Student: Which sequences are we working with?

Tutor: The target is a transglutaminase-like superfamily protein from Streptomyces, possibly just one domain: MREADDAYSYTRTAFEFVRDVISHSADSGDPRVPWRASDVLATRNGICYAKSVALTALLRARGVPAGLCCQRLTGDGTHPVVHGLVALRLPGHDRWVRVDPRGNGPGIDAQFSPEKERLAWAVREEFNEIDYPVVYAAPPEVILPALRGARNRSELWQNLPVGL

The starting design is a 73-residue minibinder: MTREELIEELREIERAAADPDYSEEELEELYERIEEHEDLFSDPIGAVLLKAKPKNKDEYRLTARILVFLLEV

A model of the two together, with the target as the first chain:
Amino acid sequence: MREADDAYSYTRTAFEFVRDVISHSADSGDPRVPWRASDVLATRNGICYAKSVALTALLRARGVPAGLCCQRLTGDGTHPVVHGLVALRLPGHDRWVRVDPRGNGPGIDAQFSPEKERLAWAVREEFNEIDYPVVYAAPPEVILPALRGARNRSELWQNLPVGL
Amino acid sequence: MTREELIEELREIERAAADPDYSEEELEELYERIEEHEDLFSDPIGAVLLKAKPKNKDEYRLTARILVFLLEV
Repeated sequence: MREADDAYSYTRTAFEFVRDVISHSADSGDPRVPWRASDVLATRNGICYAKSVALTALLRARGVPAGLCCQRLTGDGTHPVVHGLVALRLPGHDRWVRVDPRGNGPGIDAQFSPEKERLAWAVREEFNEIDYPVVYAAPPEVILPALRGARNRSELWQNLPVGL
Repeated sequence: MTREELIEELREIERAAADPDYSEEELEELYERIEEHEDLFSDPIGAVLLKAKPKNKDEYRLTARILVFLLEV
């Protein structure tokens, strides 16, 4: 097997593991708020930011360049929240591609699809949503304190960052 | 157990997890043979992943495949 094919296969496998095996806390009702990759993996639980941290760590462990990226989503245009996802770079490609390991369900069909992006949500500019362009090595300044400061998922959910 | 032996055990687990004739109990038995060898991983993510035991066949398959990739680095 070629090394480029191995990196592609590994990246897809790691994405599917985080998307499908690690529960999103809002879906499961788990009150814990892990944010370290090791805690996310050990608890099988996290919200979008934490799941993205875990996927980034898995990718980096096998030498795939990866980092955190964000969108601002607003629902109907009036309730902004920052959503976290992952940017990565496959061998032989000089561009970042994005994947979204949030977890699938009604209305959400995120896939590993580097040639044509398939995220949990596409940005809708008419609703004041934003694709933030920066790829971060570590959680952005507004995100990590929110995760560490929340006593539980419910408190975090009511205080999600609204912009970067 | 050597690193190469662990890789081969994990590949067997991946194959068994994809085989409809293997039960989750049989997969658990295979996994128990290797779950104490977290020290063979150089990256702590591999050790954590090994110790977070799979709960169903899809988890066994995905976990085993990830761990092989981490050992082959």

Student: Where do they meet?

Tutor: The site is mostly helical, running along target residues D6, S9, Y10, T13, A14, E16, F17 and V21 and taking in A37, S38, L41, A42, A57, L58, A61 and R62, with R44 on a loop. The binder faces it with helices 3 and 4 and adjoining loops. All structures and outcomes here are computed, and none is measured.

Student: What happens with L to M at position 49? This helix 3 leucine rests on target F17.

Tutor: The design is superior by the score and becomes the current lead. M49 keeps F17 and adds target L41 and L58, probably because its flexible chain reaches further into this hydrophobic patch.

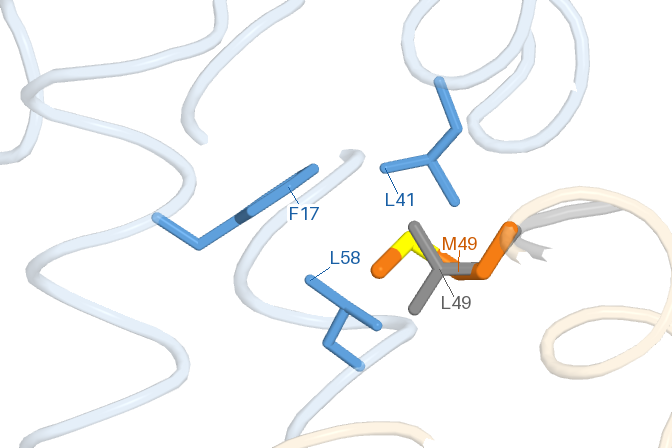
L to M at position 49, with the old side chain gray, the new one orange, and target F17, L41 and L58 blue. Here and below, any dashes link polar atoms that lie close in one sampled model; a bond that most other predictions lack is treated as absent in the text.

Student: And E to L at position 59, in helix 4? The glutamate touches target V21 and forms a salt bridge with target R44.

Tutor: That is far inferior by the score. The prediction cannot place the binder with confidence, so there are no contacts to read, but losing the charge pair is a plausible cause.

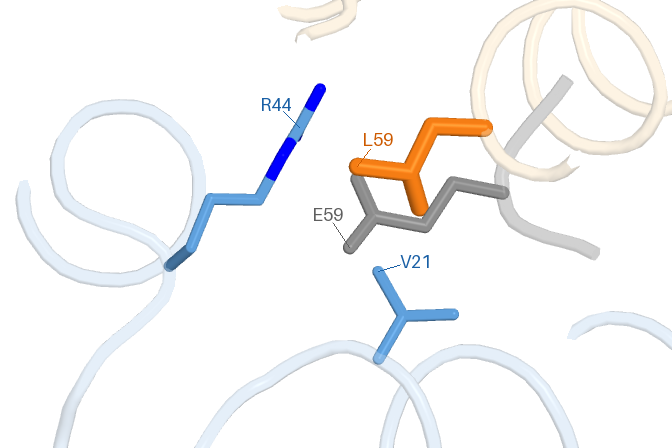
E to L at position 59, with target V21 and R44.

Student: Binder R65, in the same helix, hydrogen-bonds to target S9 and lies against T13. What about R to Q at position 65?

Tutor: By the score, it is inferior. Q65 keeps T13 and loses the hydrogen bond, though one substitution cannot tell us whether that loss is responsible.

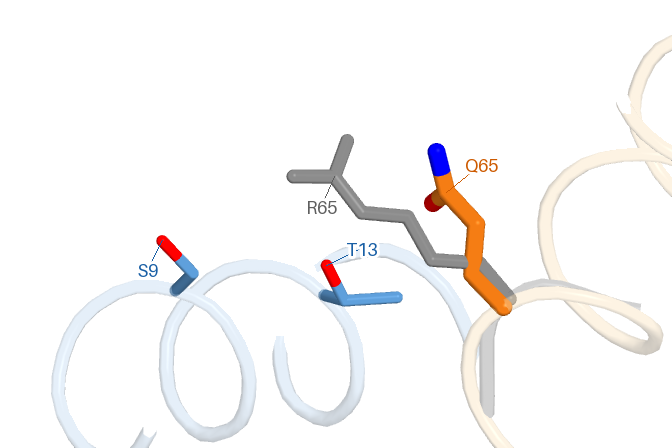
R to Q at position 65, with target S9 and T13.

Student: Suppose we combine A to D at position 52 with K to P at position 53. In this binder loop, A52 has a backbone hydrogen bond with target R44, which K53 only grazes.

Tutor: The pair is far inferior by the score. D52 keeps that bond and adds packing and a salt bridge with R44, while P53 remains marginal. Aspartate may dislike the nearby nonpolar surface, or proline may strain the loop; we cannot separate the two.

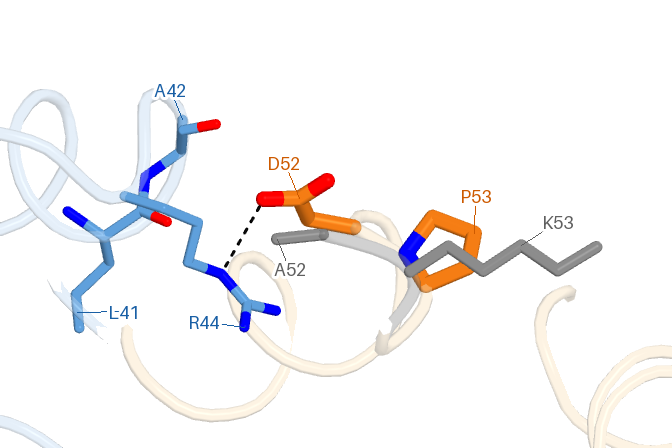
A to D at position 52 and K to P at position 53, with target L41, A42 and R44.

Student: Then K to Y at position 53 alone, replacing that lightly touching lysine?

Tutor: It comes out inferior by the score. Tyrosine also just brushes target R44, so the contacts offer no explanation.

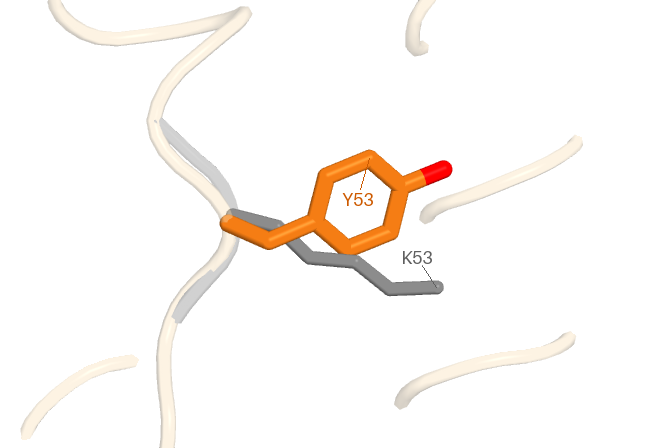
K to Y at position 53, with no target residue near enough to draw.

Student: How about L to F at position 50 with A to L at position 52? L50 has no stable target contact, and A52 has its backbone bond to R44.

Tutor: This design is superior by the score, so both mutations join the current lead. F50 still makes no lasting contact, but L52 settles against target L41 and A42. Binder K53 takes over the backbone bond to R44, and binder K55 presses against that arginine despite their like charges. The leucine's hydrophobic packing may help, though neither mutation can be credited alone.

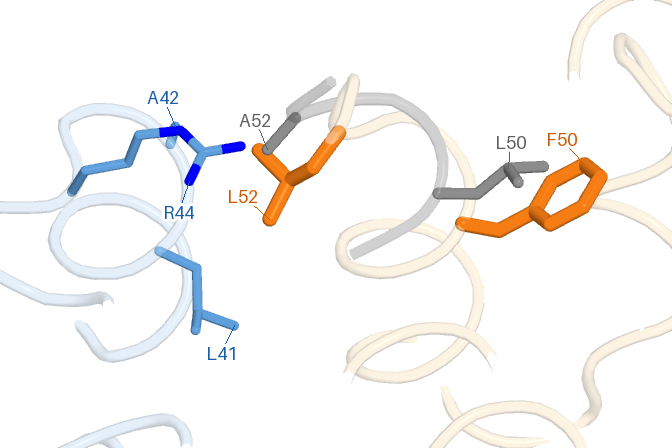
L to F at position 50 and A to L at position 52, with target L41, A42 and R44.

Student: What does R to M at position 65 do? Besides touching target S9 and T13, the arginine now sits near the similarly charged target R12.

Tutor: The two are about level by the score, and R65 stays. M65 touches only T13, so the S9 bond appears dispensable. Relief from repulsion might offset its loss.

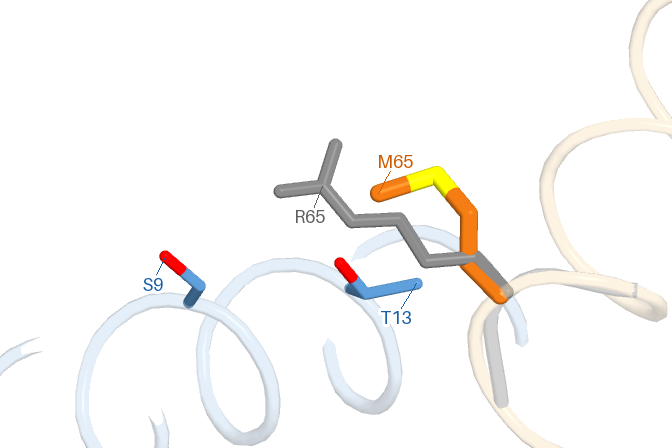
R to M at position 65, with target S9 and T13.

Student: And L to E at position 52, where leucine covers target L41 and A42?

Tutor: The result is far inferior by the score. E52 keeps A42 and makes a backbone bond to R44, but leaves L41. Binder M49 loses target L58, and binder K53 loses its R44 bond. Together with the aspartate design, this suggests that a negative charge fits poorly here, even beside an arginine.

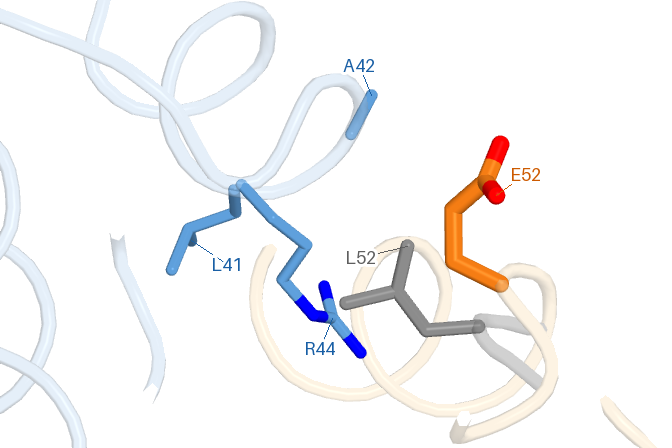
L to E at position 52, with target L41, A42 and R44.

Student: Binder M49 spans target F17, L41 and L58. How does M to Y at position 49 fare?

Tutor: By the score, it is far inferior. Y49 retains only F17, and binder L62 loses that same residue, although binder I45 and V48 pick up target S38. The rigid ring and polar hydroxyl probably cannot fit where methionine does.

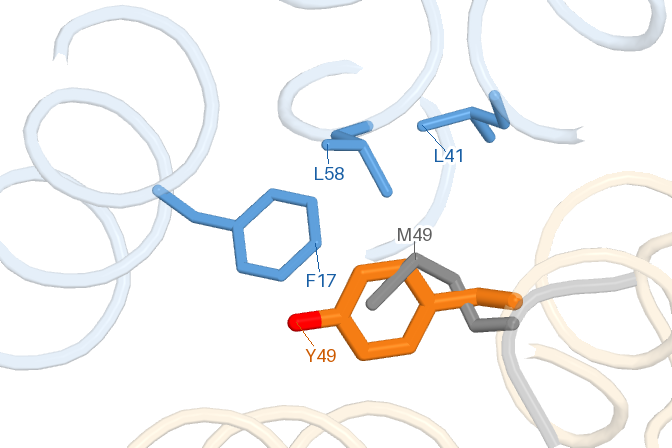
M to Y at position 49, with target F17, L41 and L58.

Student: What about L to E at position 70? This helix 4 leucine leans on target Y10 and A61.

Tutor: That design is inferior by the score. E70 trades both for a salt bridge with target R62. Packing shifts elsewhere too, with binder I66 gaining target A14 and binder I45 losing target L58, among other changes. The charge pair apparently cannot replace the nonpolar fit.

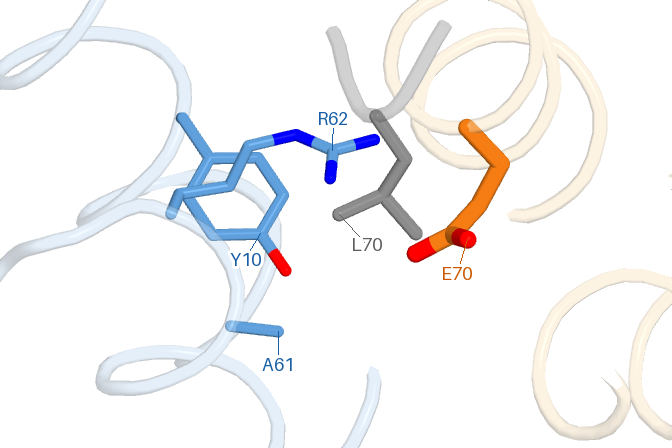
L to E at position 70, with target Y10, A61 and R62.

Student: And R to L at position 65, again replacing the arginine by target S9, R12 and T13?

Tutor: It is essentially tied by the score, so the current lead stands. Like methionine, leucine touches only T13. Nonpolar packing there may suffice, which polar glutamine perhaps supplies less well.

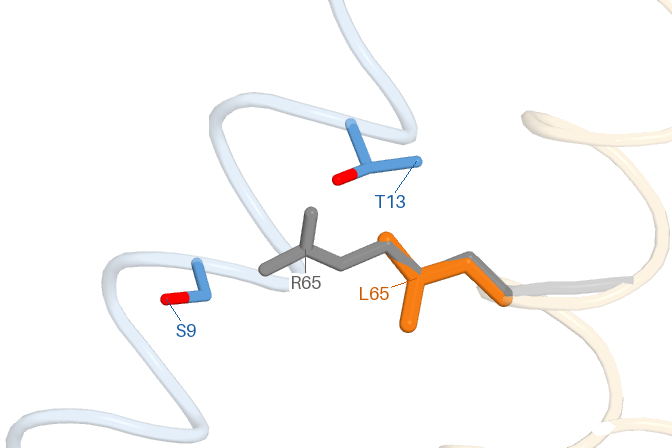
R to L at position 65, with target S9 and T13.

Student: The binder's terminal valine lies against target R62. What comes of V to A at position 73?

Tutor: Alanine is superior by the score and enters the current lead. It still touches R62, so the contacts leave the gain unexplained. Valine's branching may simply be awkward here.

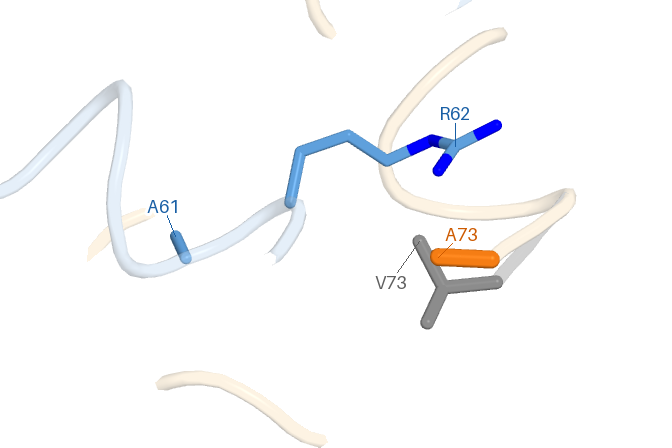
V to A at position 73, with target A61 and R62.

Student: How about I to V at position 66? The isoleucine, in helix 4, contacts target Y10, T13 and F17.

Tutor: This one is inferior by the score. V66 no longer reaches Y10. Among other shifts, binder F69 loses target D6, while binder L52 gains target F17. With one carbon fewer, valine probably underfills the space.

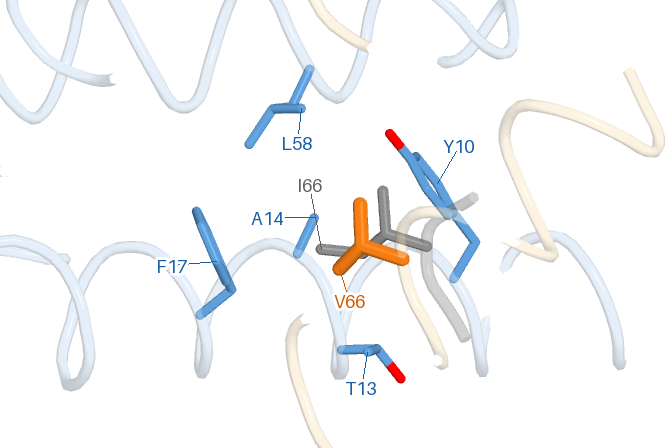
I to V at position 66, with target Y10, T13, A14, F17 and L58.

Student: What if we make E to N at position 59, where glutamate meets target V21 and pairs with R44?

Tutor: The design is far inferior by the score. N59 keeps V21 without the salt bridge, and binder I66 and L70 lose target Y10 and A61, respectively. Since both a nonpolar and a neutral polar replacement fare badly, the negative charge likely matters.

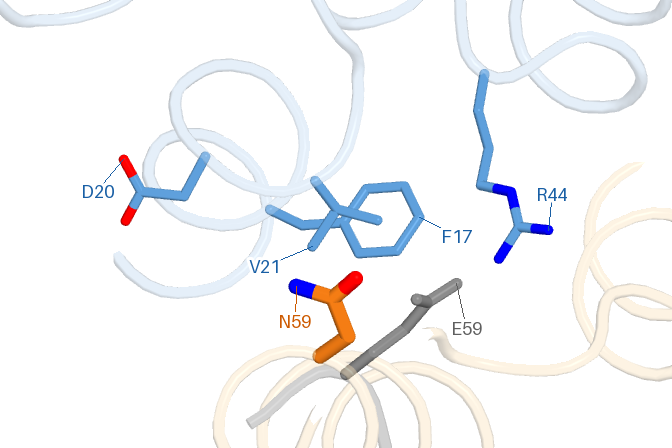
E to N at position 59, with target F17, D20, V21 and R44.

Student: And A to R at position 73, where alanine touches target R62?

Tutor: There is little to choose between them by the score, and A73 remains. R73 touches target A61 and R62 and hydrogen-bonds to the A61 backbone. The flexibility of a chain end may make these additions worth little.

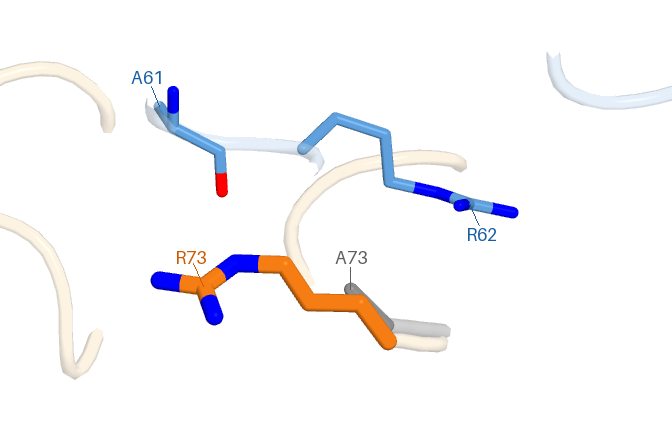
A to R at position 73, with target A61 and R62.

Student: Binder L70 now contacts target Y10, A61 and R62. What about L to I at position 70?

Tutor: Isoleucine is inferior by the score. It holds only Y10, and binder L62 loses target E16. The two side chains are equal in size, so shape seems important as well as hydrophobicity.

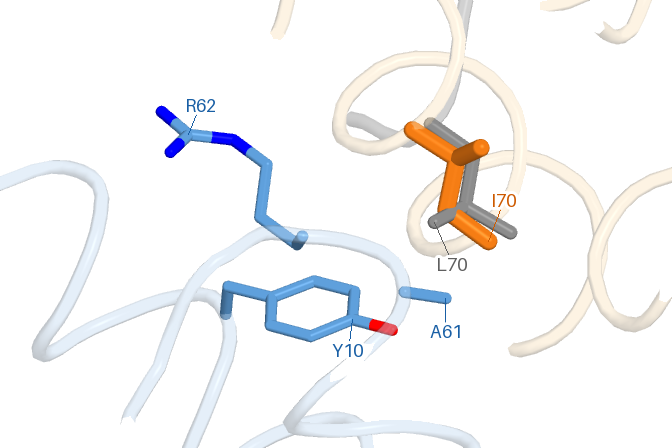
L to I at position 70, with target Y10, A61 and R62.

Student: What happens with F to G at position 69? Its ring, on helix 4, lies across target D6, S9 and Y10, and its backbone bonds to target R62.

Tutor: Glycine is superior by the score, and the current lead adopts it. The ring's contacts vanish while the backbone bond survives. Binder L62 gains target T13, and binder E72 approaches the like-charged target D6. Removing bulk may let the helix settle better, though the contacts do not establish that.

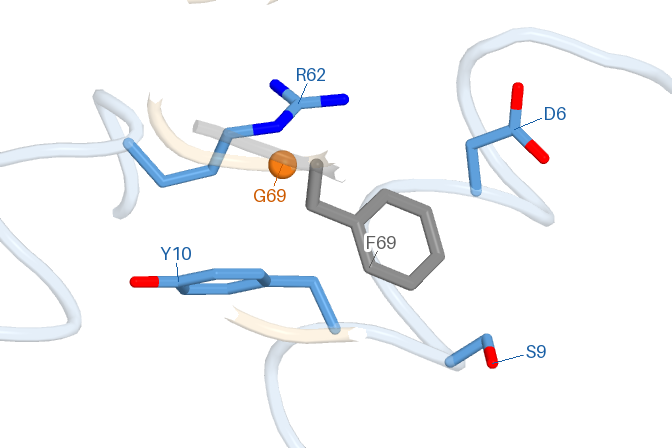
F to G at position 69, with target D6, S9, Y10 and R62.

Student: And K to W at position 53 together with R to M at position 65? K53 has the backbone bond to target R44, while R65 bonds to target S9 and touches T13.

Tutor: By the score, this is roughly unchanged, and neither mutation is kept. W53 preserves the backbone bond, which needs no particular side chain, and M65 again touches only T13.

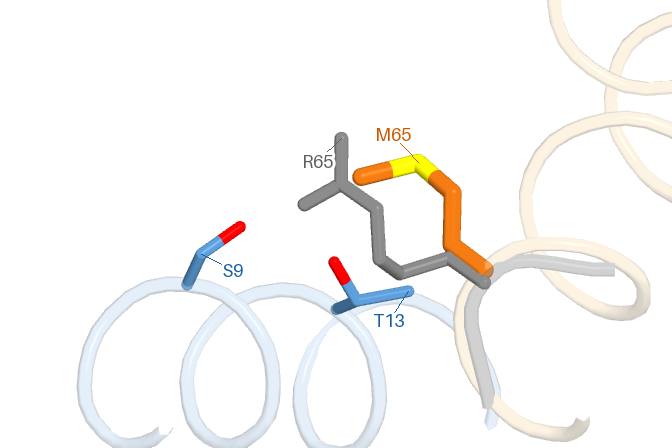
R to M at position 65, with target S9 and T13.

Student: Which design is best overall?

Tutor: The one carrying M49, F50, L52, G69 and A73. It is far superior to the start by the score, and its interface is predicted with confidence: MTREELIEELREIERAAADPDYSEEELEELYERIEEHEDLFSDPIGAVMFKLKPKNKDEYRLTARILVGLLEA

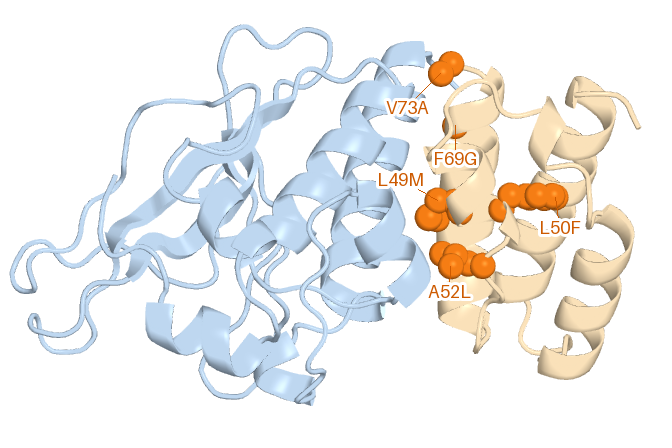
The final complex, with the target pale blue, the binder pale orange, and side chains that differ from the start as orange spheres.

Student: So what does this target want from a binder?

Tutor: The predictions favor a well-fitted hydrophobic core: flexible methionine at binder position 49 against target F17, L41 and L58, leucine at 52 against L41, isoleucine at 66 against Y10, T13, A14 and F17, and leucine at 70 against Y10 and A61. Binder I45, V48 and L62 also pack there, though no mutation tests them. At the edge, the predictions strongly favor glutamate at 59, paired with target R44.

Position 65 accepts arginine, methionine or leucine, 69 prefers glycine to phenylalanine, and 73 prefers alanine or arginine to valine. The predictions argue against tyrosine at 49 or 53, a neutral residue at 59, glutamine at 65, valine at 66, isoleucine at 70, and acidic residues at 52 or 70, even where they add a salt bridge.